# Reshaping a minibinder for a C2 domain protein

The target is a C2 domain-containing protein from Acereae, and the sequence used here may represent just one of its domains.

Target sequence: MQVPRRLYNMNGYNLRAKKNKTIDNNYDLALSLTVHYADDIENPKCYPSILVDNRIYYVACSISPGAGIQFNTNLVKGLPDPAWKQNFRIWLDDLLHNYTFIYVEVIRLYSTSDPGTSNGNVVVGRAKIPMPNKVSRKKEGRFGLIRSDEKGGWRPEGHIAVSMEIVRIDN

The site of interest combines two stretches of strand, I69 to N72 and Q86 to W91, with loop residues that include Y27, D28 and N171. It offers a mix of aromatic, aliphatic and polar side chains.

The starting minibinder has 68 residues: MEEKMKVDENFVFFHGGTRFIIQIDGELTKEEIREEIKELEDLLKKHKFPKKIEKVINRLIEKLKSFV

Modelled complex:
Amino acid sequence: MQVPRRLYNMNGYNLRAKKNKTIDNNYDLALSLTVHYADDIENPKCYPSILVDNRIYYVACSISPGAGIQFNTNLVKGLPDPAWKQNFRIWLDDLLHNYTFIYVEVIRLYSTSDPGTSNGNVVVGRAKIPMPNKVSRKKEGRFGLIRSDEKGGWRPEGHIAVSMEIVRIDN
Amino acid sequence: MEEKMKVDENFVFFHGGTRFIIQIDGELTKEEIREEIKELEDLLKKHKFPKKIEKVINRLIEKLKSFV
Repeated sequence: MQVPRRLYNMNGYNLRAKKNKTIDNNYDLALSLTVHYADDIENPKCYPSILVDNRIYYVACSISPGAGIQFNTNLVKGLPDPAWKQNFRIWLDDLLHNYTFIYVEVIRLYSTSDPGTSNGNVVVGRAKIPMPNKVSRKKEGRFGLIRSDEKGGWRPEGHIAVSMEIVRIDN
Repeated sequence: MEEKMKVDENFVFFHGGTRFIIQIDGELTKEEIREEIKELEDLLKKHKFPKKIEKVINRLIEKLKSFV
């Protein structure tokens, strides 16, 4: 499976950016976000066969508020656990006042050889992670993932390891 | 045997109401790195970014050039 590395420049309206056009964007601060790995996802007891060895995972990230701020990790294999080890540097307009959470979704990619994805990509788990509120305060940990079941209930589904820090970009 | 270099450079920023995502991540051959350099140079030609963003992109280009 090829891992995409080419980025597209995205053109479009960011409703938050329109509301803030009278405020100069200050590029002195950035969020440094590292998506390390997920573990204990998709319990082997529920899937004891080798079918799990072909599974491909990515993390969809969204910064709240401002649902137009979305980006994804690369695709990785899930064995032994999916490890992205991917750092993002994100410049936002007023990073310390406008954004309080990052939402992450661990997604298993559709595959013709994976019957669990017959209806498309599968959201394996979600987390809502508070952003750091101070410059140079690193926040890191393993954050619990929550998975919806078919009956509308929710259950724990492993963890995602994430590090975050607001850093100052020098001139 | 083709030599590959590990690269982990991912940037997200806003300019002129447009979201830009630069994601160069993985183990890349020299030719793949040259392709990324070209795309970054084209990006700089297409847009007039703020000085700080332009500096970041130029530093990324310089880093990538050091691999080839």

Every structure and binding outcome below comes from computation, and none from experiment. Each design is compared with its parent, the best design so far. The first parent is the starting sequence, which cannot be placed reliably on the target. Substitutions always refer to the binder.

## 1. F13Y and I21K

F13 in strand 1 gains a hydroxyl, and I21 in strand 2 becomes lysine. Neither has known contacts in the parent. The design ranks lower and is dropped. Its placement is also uncertain, so contacts cannot explain why.

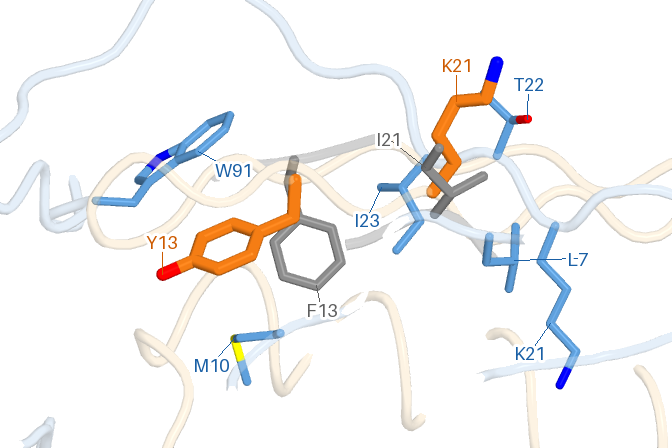
I21K and F13Y, with the old binder laid onto the new pose, old side chains in gray, new ones in orange, and target residues including L7, M10 and W91 in blue. Dashes in these pictures mark polar contacts in a single prediction; some don't hold up in repeat predictions, and the text doesn't count them.

## 2. N10F and L43Y

Aromatic rings replace N10 in strand 1 and L43 in helix 1, neither of which has an established partner. The pair is predicted to be damaging. No clear binding mode emerges, and the parent stays.

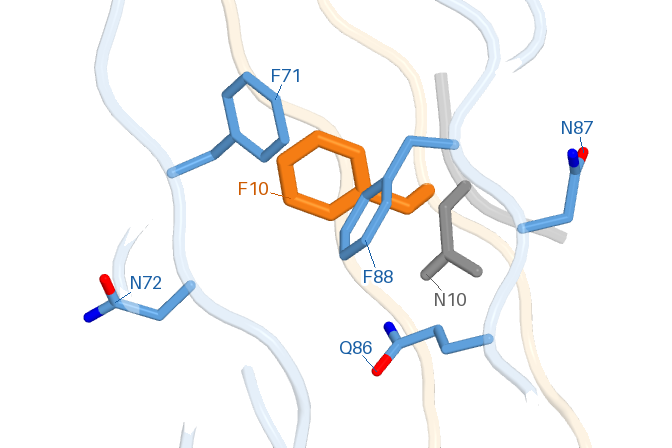
N10F with target F71, Q86 and F88.

## 3. F13R and E32A

F13 becomes arginine and helix 1 loses the acid at E32, making the unplaced parent more positive. The result is expected to be a weaker binder and is set aside, with no dependable structure to suggest a cause.

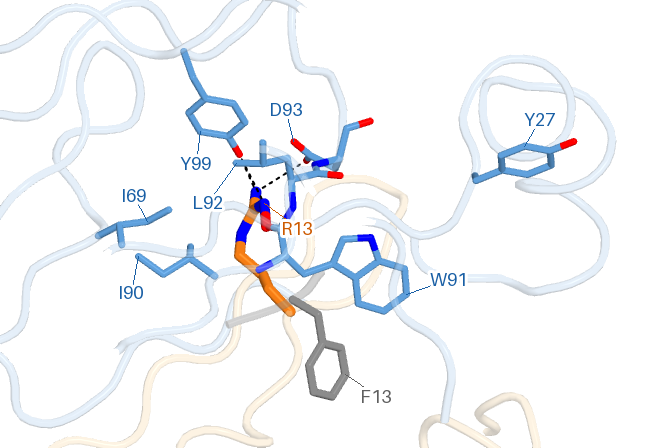
F13R with target Y27, W91 and D93.

## 4. L28K and K55R

Lysine replaces L28 in strand 2, while K55 in helix 2 swaps one positive side chain for another. Their original contacts are unknown. The substitutions are predicted to be tolerated, but the pose remains unresolved and neither is kept.

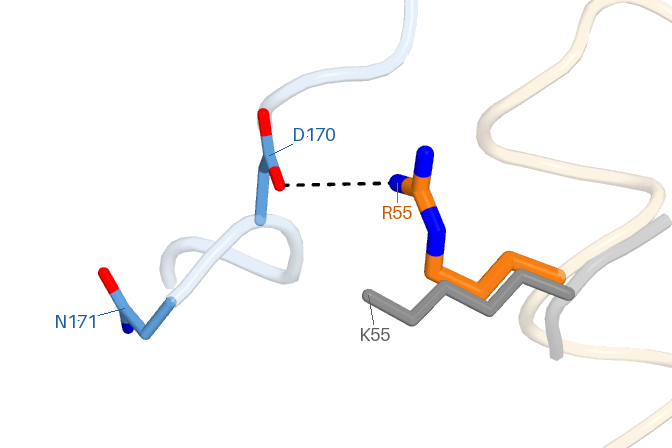
K55R with target D170 and N171.

## 5. I21G and E35D

I21 loses its side chain and E35 in helix 1 shortens by one carbon, again without known contacts to go on. The design ranks about level with the parent, which is retained. With neither one docked convincingly, this says little about the value of I21.

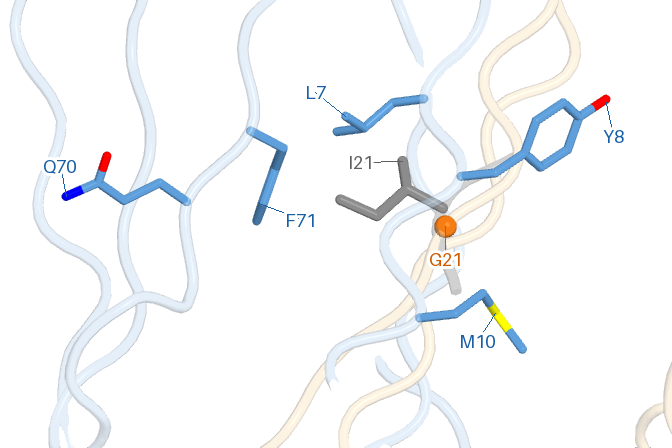
I21G with target Y8, Q70 and F71.

## 6. E9N and E32D

Two glutamates without assigned partners get shorter, and E9 in strand 1 also loses its charge. This design ranks lower and is discarded. Its orientation is too uncertain to support an explanation.

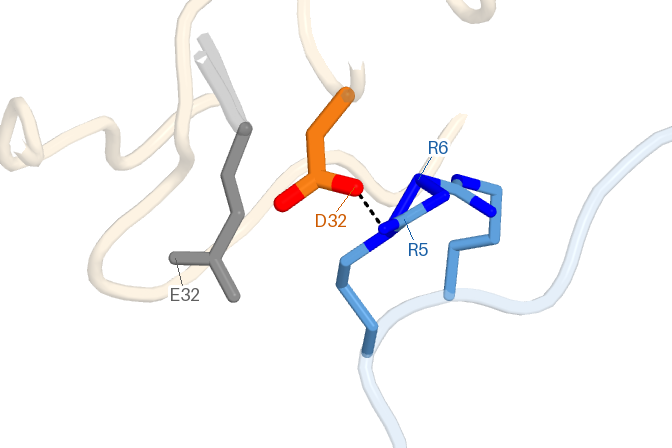
E32D with target R5 and R6.

## 7. V12M

A long, flexible methionine replaces the compact V12 in strand 1, whose contacts are undefined. The substitution is predicted to be damaging and is not kept. The position may prefer a small, branched residue suited to strands, though there is no reliable pose to confirm that.

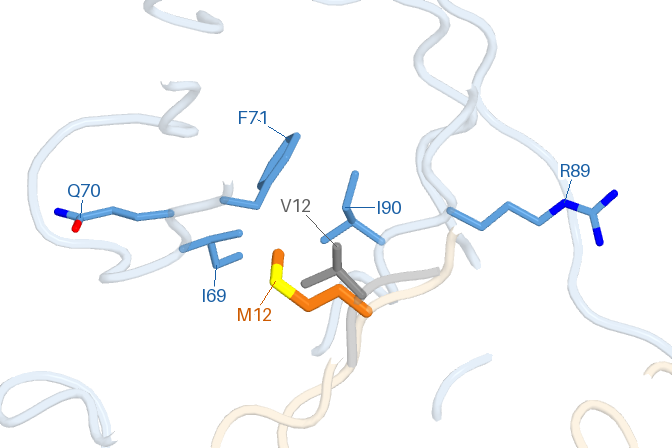
V12M with target F71, R89 and I90.

## 8. I24V

I24 in strand 2, also without a known partner, is trimmed by one carbon. The ranking is essentially unchanged. The binder still finds no definite seat, and the starting sequence remains the parent.

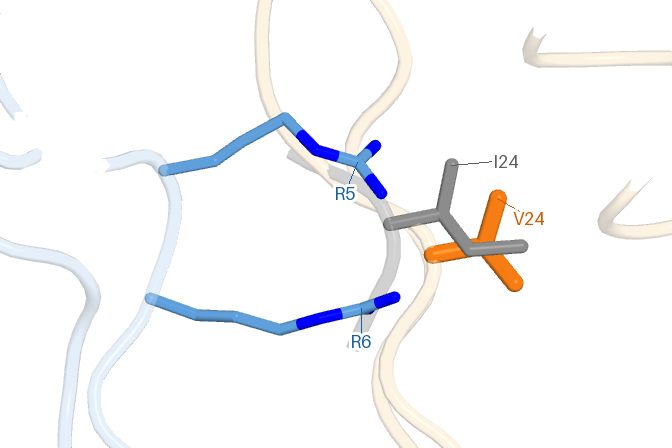
I24V with target R5 and R6.

## 9. M5F and F11M

A methionine and a phenylalanine trade places in strand 1, neither with defined contacts beforehand. The exchange is predicted to be advantageous, and this design becomes the parent.

The binder now has a credible pose. M11 rests against target W91, while F5 makes no lasting contact with the target. A flexible methionine may fit beside the tryptophan better than a rigid ring, but the two substitutions cannot be credited separately.

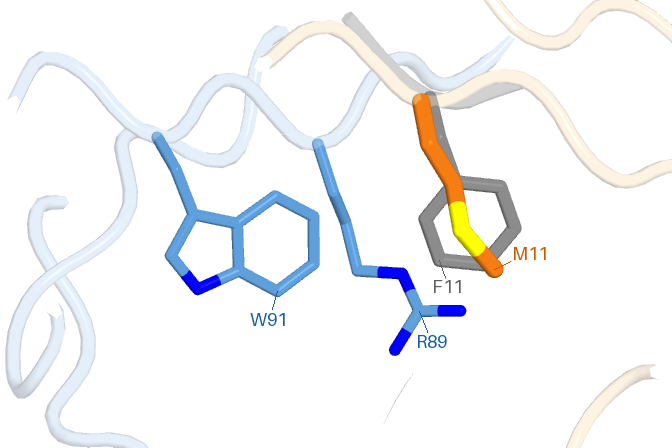
F11M with target R89 and W91.

## 10. T18K and D25S

Both positions lie in strand 2. T18 grazes target G12, while D25 sits against target N74 and hydrogen bonds to both N74 and Q86. The pair is predicted to be tolerated, and the parent stands.

K18 brushes target G12 and Y13. S25 keeps only the hydrogen bond to N74, and binder K52 loses its bond to target N171. The lost polar contacts seem dispensable here, perhaps because water can replace them.

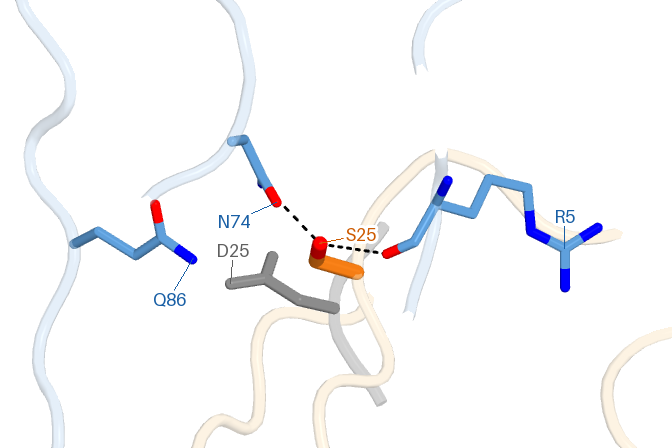
D25S with target R5, N74 and Q86.

## 11. V12F and K52R

V12 nestles against target F71 and I90, and its backbone pairs with those of R89 and W91. K52 in helix 2 lies against target Y27 and D28, forming a salt bridge to D28 and a hydrogen bond to N171. The design ranks far lower and is dropped.

The binder can no longer be placed reliably. A bulky ring at position 12 could pry the paired strands apart, which would fit the V12M result, although K52R may contribute.

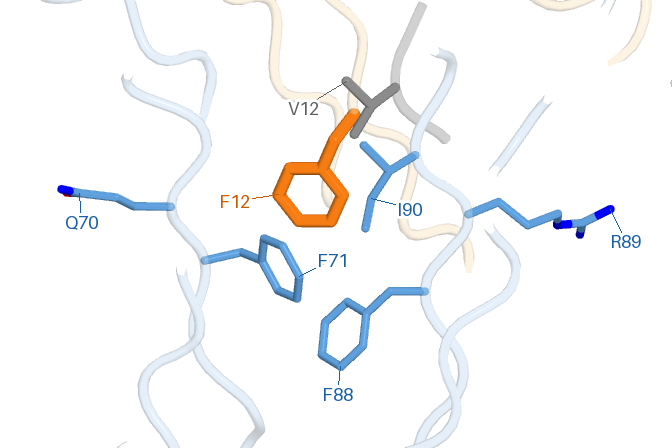
V12F with target F71, R89 and I90.

## 12. R19V

R19 in strand 2 only skims target M10, N11, G12, N14 and I69. With valine in its place, the design is expected to be a much stronger binder and becomes the parent.

V19 packs against target I69. The likely gain is that a long, charged side chain with only glancing contacts gives way to a compact hydrophobic one, which suits both its neighbor and the strand.

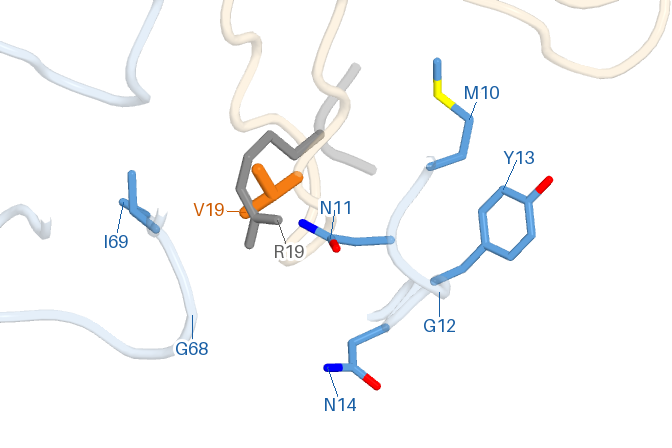
R19V with target M10, G12, N14 and I69.

## 13. M11A and F13I

M11 and F13 both lean on target W91, and both become smaller. This is predicted to be severely damaging, so neither substitution is kept.

A11 and I13 still reach W91, but the binder shifts and its E9 loses a salt bridge to target R89. The smaller side chains probably cover the broad tryptophan ring less well, though their individual effects are unknown.

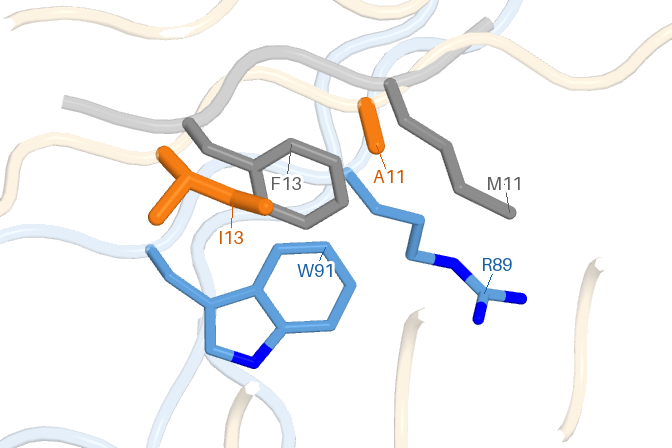
M11A and F13I with target R89 and W91.

## 14. L28K and E36A

Both original residues engage target R5, L28 through packing and E36, from helix 1, through a salt bridge. The design ranks far below the parent, which stays.

Neither new residue holds a contact with the target, and the binder moves. Removing an acid and adding a positive charge near an arginine is plausibly unfavorable. L28K appeared harmless in design 4, but that parent had no settled pose, so E36A cannot take sole blame.

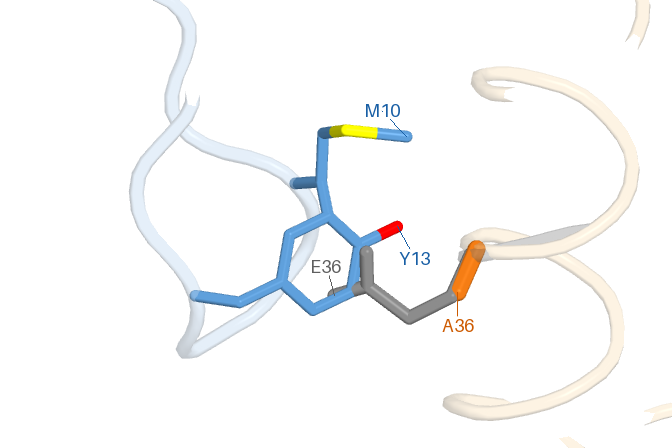
E36A with target M10 and Y13, the old binder laid onto the new pose.

## 15. E32D and I53Y

E32 makes faint contact with target R5, and I53 in helix 2 packs against target Y27. A much weaker binder is expected from this pair, and it is discarded.

D32 still grazes R5, but Y53 now meets target W91. Binder F14 gains packing with target I63 and I90 while losing its backbone hydrogen bond to Y27. Binder P50 also leaves Y27, and K52 loses its salt bridge to target D28. The larger tyrosine may disrupt the hold on this loop, although it is not tested alone.

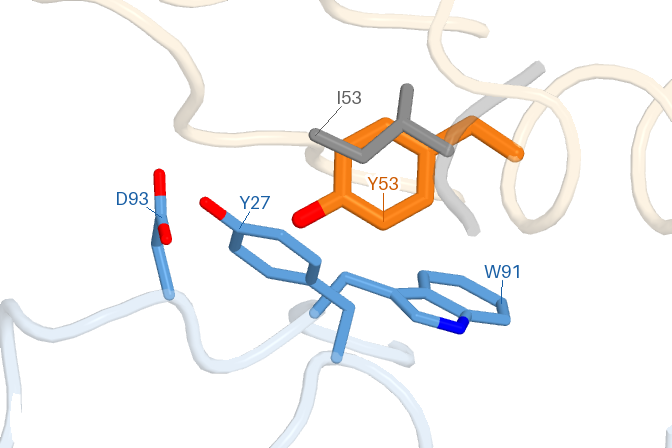
I53Y with target Y27, W91 and D93.

## 16. I22V and K55Y

I22 in strand 2 just reaches target Y8. K55 lies against target N171 and hydrogen bonds to its backbone. The design ranks higher and takes over as parent.

V22 has no persistent target contact, while Y55 preserves both interactions with N171. A ring might provide a firmer packing surface than lysine, but the contacts do not clearly explain the gain or identify which substitution supplies it.

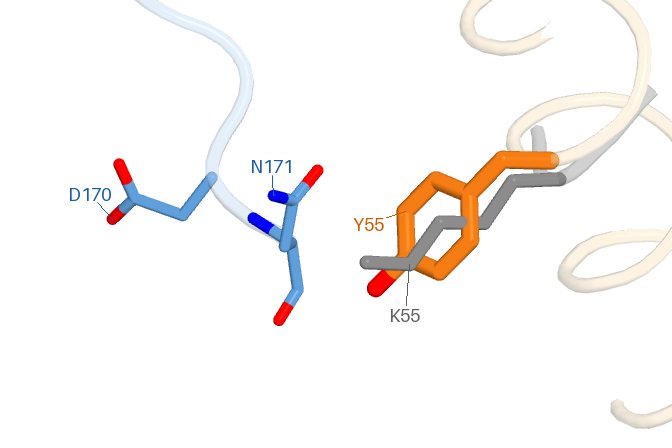
K55Y with target D170 and N171.

## 17. F13Y

F13, which rests on target W91, gains a hydroxyl, this time with no accompanying substitution. The change is predicted to be severely damaging and is not kept.

The complex loses its well-defined pose. The hydroxyl may crowd the interface or become buried without a partner. Every other design that replaces F13 also ranks lower, consistent with a preference for a nonpolar ring.

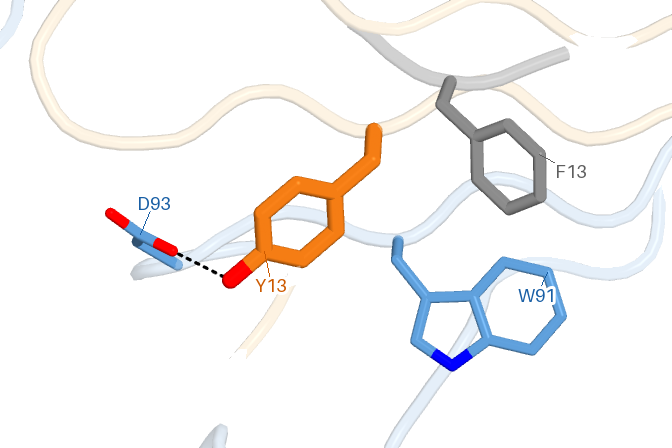
F13Y with target W91 and D93.

## What this target wants from a binder

Design 16 is the best overall. It carries M5F, F11M, R19V, I22V and K55Y, ranks far higher than the start, and has a confidently predicted interface.

Final sequence: MEEKFKVDENMVFFHGGTVFIVQIDGELTKEEIREEIKELEDLLKKHKFPKKIEYVINRLIEKLKSFV

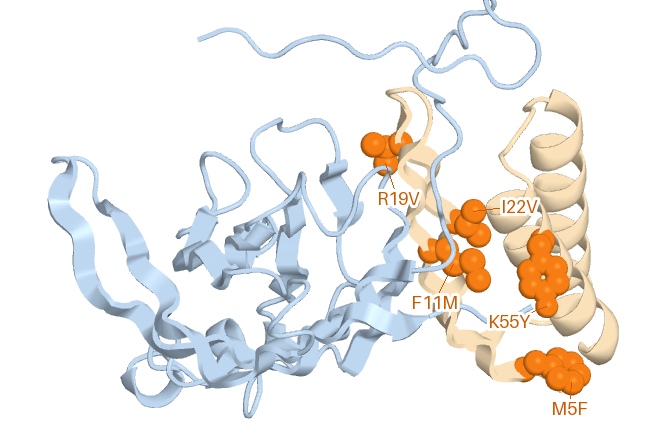
The final complex, with the target in pale blue, the binder in pale orange and side chains that differ from the start as orange spheres.

The predictions favor a binder that pairs strand to strand with the target, using the backbones of its N10, V12 and F14 to bond to target R89 and W91. Hydrophobic side chains surround that pairing. Target W91 is covered by a flexible M11, an aromatic F13 and a compact V56. Binder V12 and I21 meet target F71, while F14 and V19 meet target I69. Single substitutions give the clearest support to phenylalanine at 13 and valine at 19, with further evidence for valine at 12.

Around this core, binder E9 and K52 form salt bridges with target R89 and D28, respectively. Binder H15, P50 and I53 engage target Y27, and Y55 meets target N171. These contacts suggest keeping complementary charges and close packing at the edges, though none is tested alone.

The predictions argue against extra bulk at binder position 12 and a hydroxyl at 13. Less directly, paired substitutions warn against shrinking the residues over target W91, placing a large ring at 53, or giving up binder L28 and E36 together.